The starting design is a 74-residue minibinder that lays its fourth helix and a nearby loop against a bacterial (2Fe-2S) ferredoxin domain-containing protein. All structures and outcomes here are computed predictions, and real binding may differ.

Target sequence: MSVQFCIGGCCTRAGAREAYEALLDSLKEAGALGKVSVVPVDCVDMCSDAPVLRQLPDRKWARRVSPAWAARLGRDLAKDRRAR

Starting design: SNHAEQLVEKLKENIGLPEEDAKELKKMFEGRKPSDKELKKFGKKIKKKVKGKWSPDELAFIIKTFYKQIVEAN

Folding the sequences together gives this model.
């Protein structure tokens, strides 16, 4: 299971680093940090929607990702157990 | 340590860190955890050598958070 998380300049200005770390922290708390790959990606030209992430193999971007939303995603991914 | 080796392997895979710079970074982490300032200096050194348009500050963040993922996965 891979999550591509944009941390390029405009995403960083929109708070991407805080949300990125919230995702990692929730995965750690749920015991899934070794099972879910969180990969930083450079600018994807979606600055008005920043921060953005997507869960591969799904190519659709989640938009305006908050730290709280990212933490919830981490817990949901840990429950799924079908993460690749 | 094993964590330092895992770190450089992830960086080679995800940003194309050259082998010579990977060896240097491994040595840094085997000695002690580098400071944010040391990571930014390393980021500045590798900025033109890696894939992507990363600033030194972004590279320092990438290195630090991959290391966190590796250490905390246990």
């Amino acid at each position: 299971m891979s999550v591509q998380f944009c941390i390029g300049g405009c995403c960083t200005r929109a708070g991407a680093r805080e949300a990125y770390e919230a995702l990692l922290d929730s995965l750690k708390e749920a015991g899934a940090l070794g099972k879910v790959s969180v990969v930083p990606v450079d600018c994807v030209d979606m600055c008005s929607d920043a921060p953005v992430l997507r869960q591969l193999p799904d190519r659709k971007w989640a938009r305006r990702v908050s730290p709280a939303w990212a933490a919830r995603l981490g817990r949901d991914l840990a429950k799924d157990r079908r993460a690749r | 340590s094993n964590h330092a080796e895992q770190l450089v392997e992830k960086l080679k895979e995800n940003i194309g860190l050259p082998e010579e710079d990977a060896k240097e970074l491994k040595k840094m982490f085997e000695g002690r955890k580098p400071s944010d300032k040391e990571l930014k200096k390393f980021g500045k050194k590798i900025k033109k050598k890696v894939k992507g348009k990363w600033s030194p500050d972004e590279l320092a963040f990438i290195i630090k958070t991959f290391y966190k993922q590796i250490v905390e996965a246990n």

In the binder's loop, K53 makes a backbone hydrogen bond to target D42, and W54 rests against target I7, V41 and D42. Along the helix, D57 pairs with target R17, and E58 hydrogen-bonds to the backbone of target G9. Binder F61, I62, T65 and F66 cover a patch formed by target I7, R17, Y20, E21 and P40. Farther along, binder K68 and E72 form salt bridges with target D25 and K28, while Q69 and A73 touch target L24 and L33, respectively. Each step mutates the working design, the best sequence so far.

The first step combines K68R and Q69K, and the predicted affinity comes out about even with the start. R68 keeps the salt bridge to target D25 and adds contact with L24. K69 gives up the glutamine's contacts with target L24 and V38 and bonds instead to the backbone of L33 and V36. Gains and losses may cancel, and neither mutation is kept.

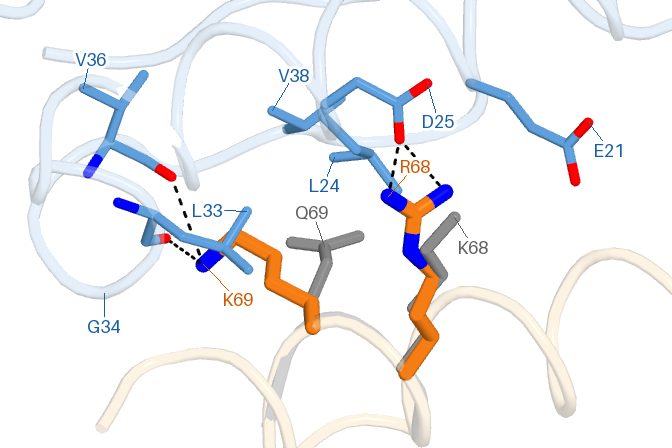
K68R and Q69K near target L24, D25, L33 and V38, with old side chains gray, new ones orange and target residues blue. Dashes in these pictures mark polar contacts in a single prediction; the text goes by what most predictions agree on, which may be fewer bonds.

The W54R and D57I variant is predicted to engage the target far less strongly than the working design. It cannot be placed reliably, so its contacts are unknown. Losing the ring against target I7 and V41, or the salt bridge to target R17, could each contribute.

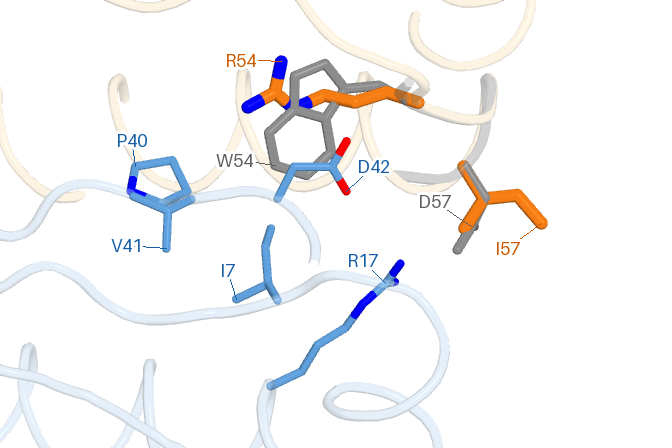
W54R and D57I laid onto the earlier design's pose, beside target I7, R17, V41 and D42.

For this binder, K68H hinders predicted binding. Histidine is shorter than lysine and mostly uncharged at neutral pH, so it is probably a poorer partner for target D25, although the modelled arrangement is too uncertain to confirm this. Lysine stays.

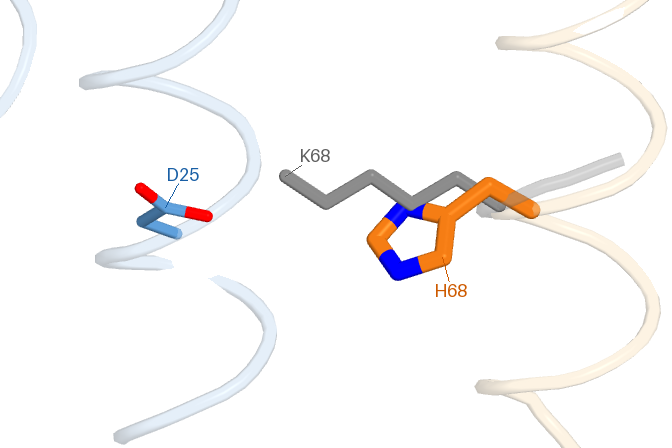
K68H beside target D25.

Introduced into the loop, K53S leaves the expected affinity about the same. The hydrogen bond to target D42 survives, as suits a bond made through the backbone. The lysine side chain seems to add little, and the working design is unchanged.

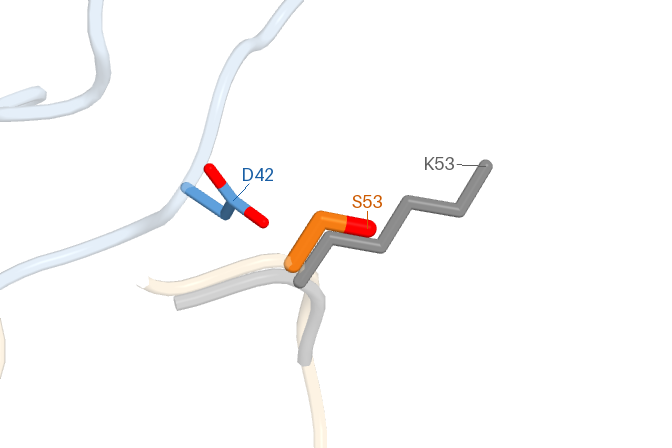
K53S beside target D42.

The computed affinity of the E58N variant comes out ahead of the working design. Where glutamate bonded to the backbone of target G9, asparagine bonds to the backbone of target I7 and to T12 and R17. Its amide can both donate and accept hydrogen bonds, which probably suits this site better than a carboxylate that only accepts them. Binder D57 loses its salt bridge to target R17, apparently an affordable loss. E58N is carried forward.

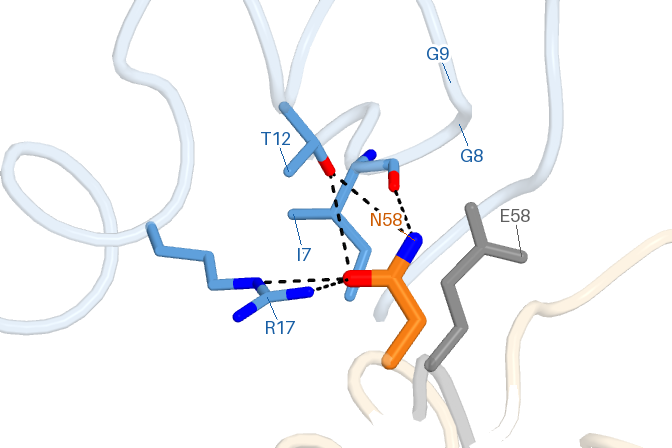
E58N among target I7, G9, T12 and R17.

With F61L and Q69G, the binder is modelled to engage the target much less strongly, and no dependable placement emerges. The pair removes a ring lying against target I7, R17, Y20 and E21, along with a side chain reaching target L24 and V38. Glycine may also loosen the helix, but these costs cannot be separated.

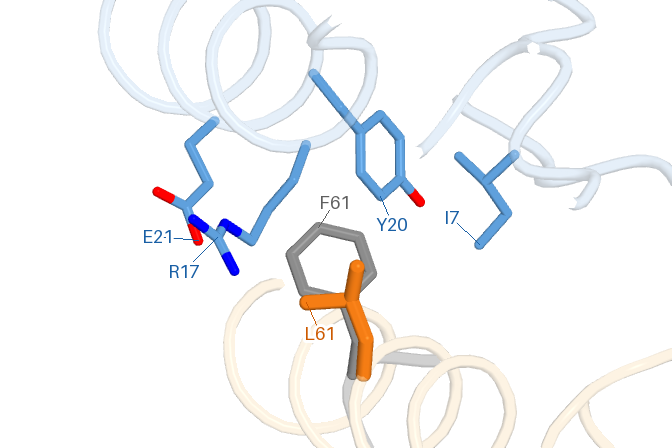
F61L beside target I7, R17, Y20 and E21.

Together, D57L and I62L greatly hinder predicted binding. Binder D57 now only grazes target R17, whereas I62 sits against target I7 and P40. Leucine branches differently from isoleucine and might fit there poorly, but the variant's position is unresolved and neither mutation can be singled out. Both are discarded.

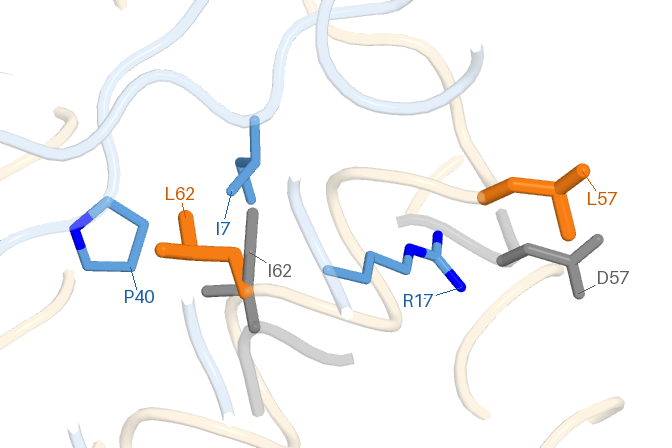
D57L and I62L near target I7, R17 and P40.

Introduced alone, W54R severely compromises the expected affinity. Tryptophan lies against target I7, P40, V41 and D42, while arginine hardly reaches any of them. A flexible, charged chain appears to be a poor substitute for a ring on this largely nonpolar surface, even with an aspartate nearby.

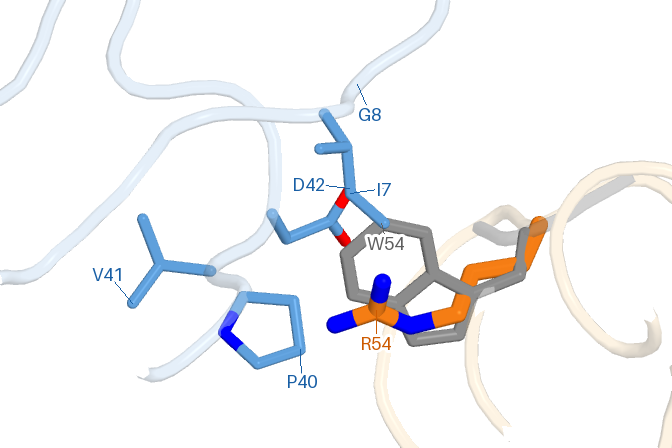
W54R beside target I7, P40, V41 and D42.

The predicted affinity of the W54F and T65S variant falls behind that of the working design. F54 retains target V41 and D42 but loses I7 and P40, and S65 retains target Y20 but loses L24. Binder I62 also slips away from target I7. New contacts elsewhere, including binder N14 against target V39, seem not to repay the thinner packing, and the pair is dropped.

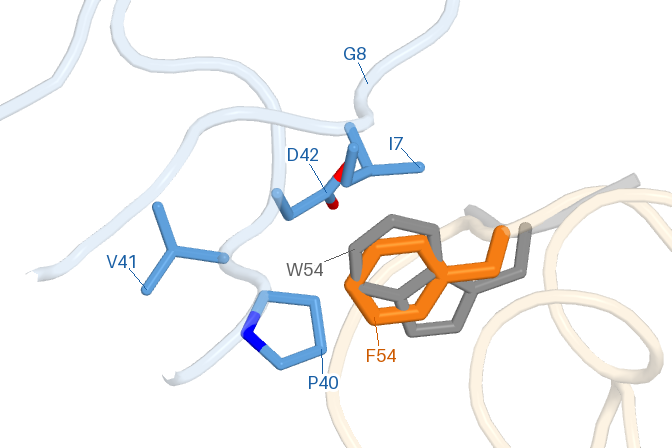
W54F near target I7, P40, V41 and D42.

The W54K and F61D variant is expected to hold the target far more weakly. It has no trustworthy bound structure to inspect. Both mutations put a charge where an aromatic ring met target I7 and its surroundings, which plausibly sacrifices packing and makes burial costly.

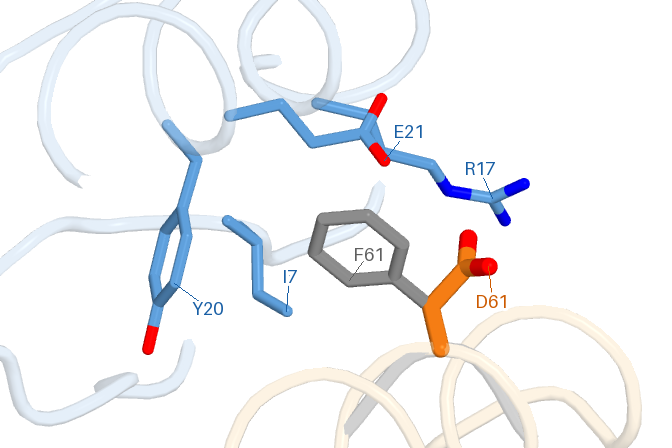
F61D laid onto the earlier design's pose, beside target I7, R17, Y20 and E21.

Pairing S55A with I62V hinders modelled binding. S55 only brushed target R17, and alanine makes no lasting contact. Valine, one carbon smaller than isoleucine, keeps target P40 but loses I7, while binder T65 loses target L24. Reduced packing may outweigh the gains, which include a hydrogen bond from binder Q69 to target Y20. Neither mutation is retained.

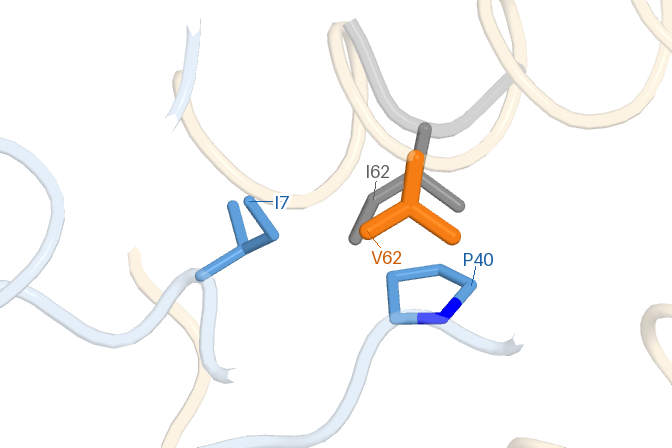
I62V beside target I7 and P40.

Introducing F61Y and E72T sharply lowers the computed affinity. Tyrosine still lies against target I7, R17 and Y20 and now hydrogen-bonds to E21, while T72 touches target K28 without the former salt bridge. Binder D57 regains target R17, but binder I62, T65 and K68 lose their contacts with target I7, L24 and D25, respectively. The helix may be seated less well, through either mutation or both.

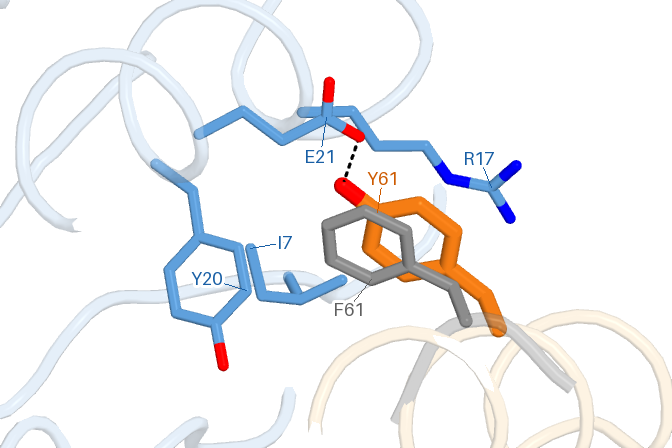
F61Y among target I7, R17, Y20 and E21.

Set against the working design, the K68R and E72D variant comes out ahead in predicted affinity. Both salt bridges, to target D25 and K28, persist, while R68 adds contact with target L24 and D72 with target L33. Extra packing with the charges preserved is a plausible cause. K68R brought no net gain alongside Q69K earlier, so the credit stays with the pair, and both are carried forward.

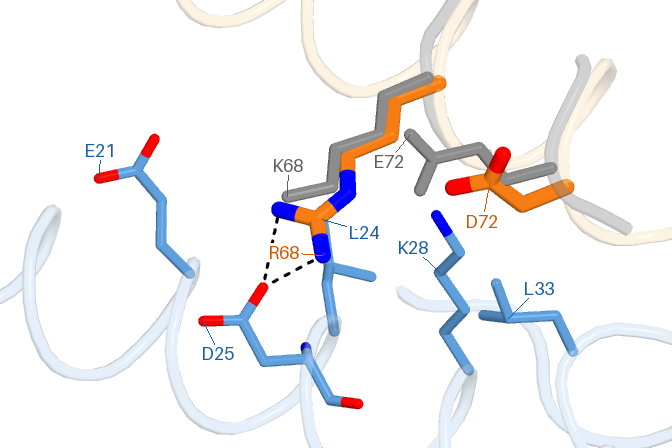
K68R and E72D near target L24, D25, K28 and L33.

The F66Q variant is predicted to engage the target about as strongly as the working design. Glutamine maintains contact with target P40 and adds hydrogen bonds to target Y20 and the V38 backbone. These may just offset the lost ring and the cost of stripping water from an amide. F66 stays.

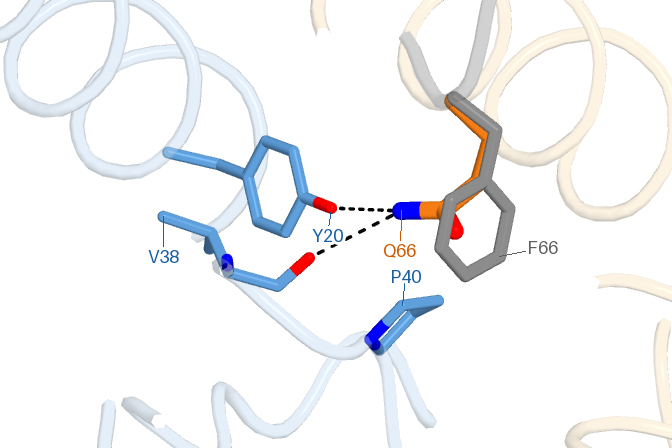
F66Q beside target Y20, V38 and P40.

For this binder, W54F with K64R helps predicted binding. F54 touches target I7, V41 and D42, as tryptophan does in the working design. K64 had no stable partner, but R64 forms a salt bridge with target E21, and binder N58 gains packing against target I7. The new bridge is an attractive explanation, though K64R is not tested alone. Both mutations are adopted. Since W54F fared worse with T65S in an earlier background, a mutation's company evidently matters.

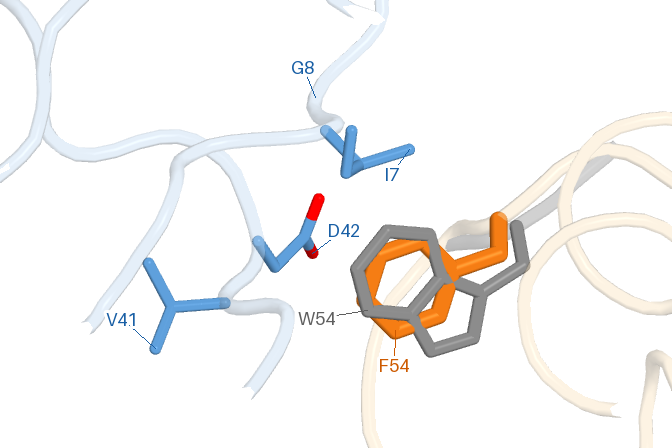
W54F beside target I7, G8, V41 and D42.

Introduced by itself, I62V compromises the expected affinity. Both side chains touch target P40, so the contacts do not explain the difference. Valine may simply fill the space less completely, and isoleucine is retained.

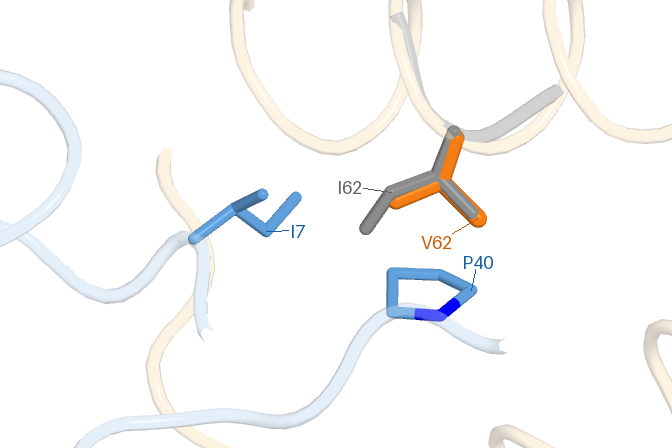
I62V near target I7 and P40.

The computed affinity of the F61M and F66Y variant comes out far behind. Methionine keeps target R17 and Y20 and trades E21 for I7, while Y66 stays on target P40. Farther along, binder R68, D72 and A73 lose packing against target L24, K28 and L33, respectively. New contacts from binder Q69 and D72 to target L33 suggest that this end of the helix shifts.

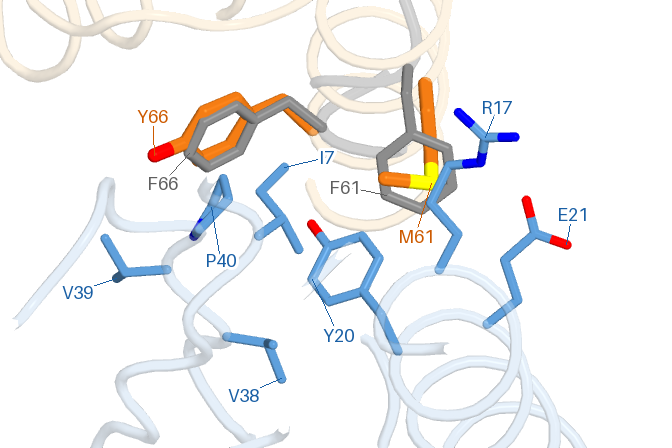
F61M and F66Y among target I7, R17, Y20, E21 and P40.

With F61L and F66Y, the binder is predicted to engage the target far less strongly. Leucine meets the same target residues as phenylalanine, R17, Y20 and E21, and Y66 still meets target P40. Yet binder R68, D72 and A73 lose the same packing as in the previous step. Either the shared tyrosine or the missing ring at position 61 could be responsible, and the pair is rejected.

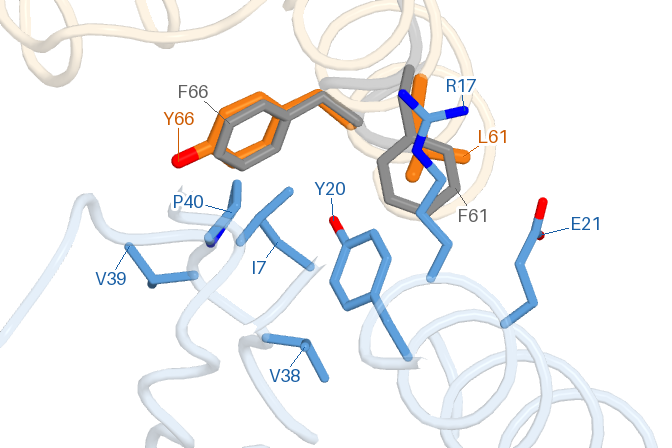
F61L and F66Y among target R17, Y20, E21 and P40.

The best design overall carries W54F, E58N, K64R, K68R and E72D. Its predicted binding is far better than that of the start, and its interface is modelled with confidence.

Final design: SNHAEQLVEKLKENIGLPEEDAKELKKMFEGRKPSDKELKKFGKKIKKKVKGKFSPDNLAFIIRTFYRQIVDAN

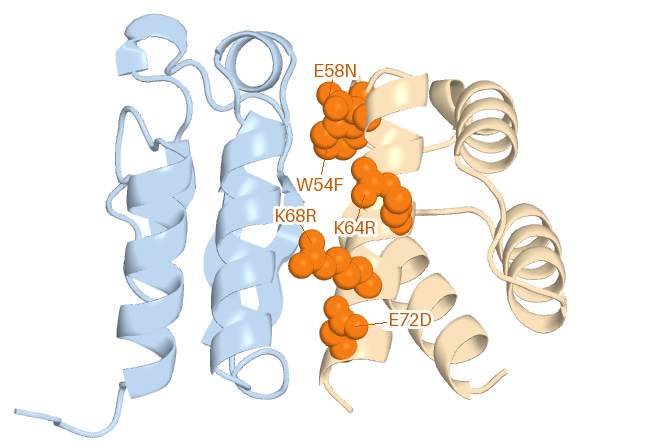
The final complex, with the target pale blue, the binder pale orange and side chains that differ from the start as orange spheres.

Against this target, the predictions favor a nonpolar core bordered by matched polar groups. Binder position 54 suits an aromatic ring against target I7 and V41, and position 62 prefers isoleucine to valine beside target P40. Phenylalanine is the safest choice at 61, over target R17, Y20 and E21: every replacement fares far worse, though each comes with a second mutation. At 58, asparagine is favored for hydrogen bonding to target I7, T12 and R17. The best combination along the helix places arginines at 64 and 68 opposite target E21 and D25, and aspartate at 72 opposite target K28.

Binder position 53 tolerates serine, and 66 tolerates glutamine. The predictions argue against a positive charge at 54 and histidine at 68, and, less certainly because they appear only in pairs, against serine at 65, tyrosine at 66, glycine at 69 and loss of the negative charge at 72.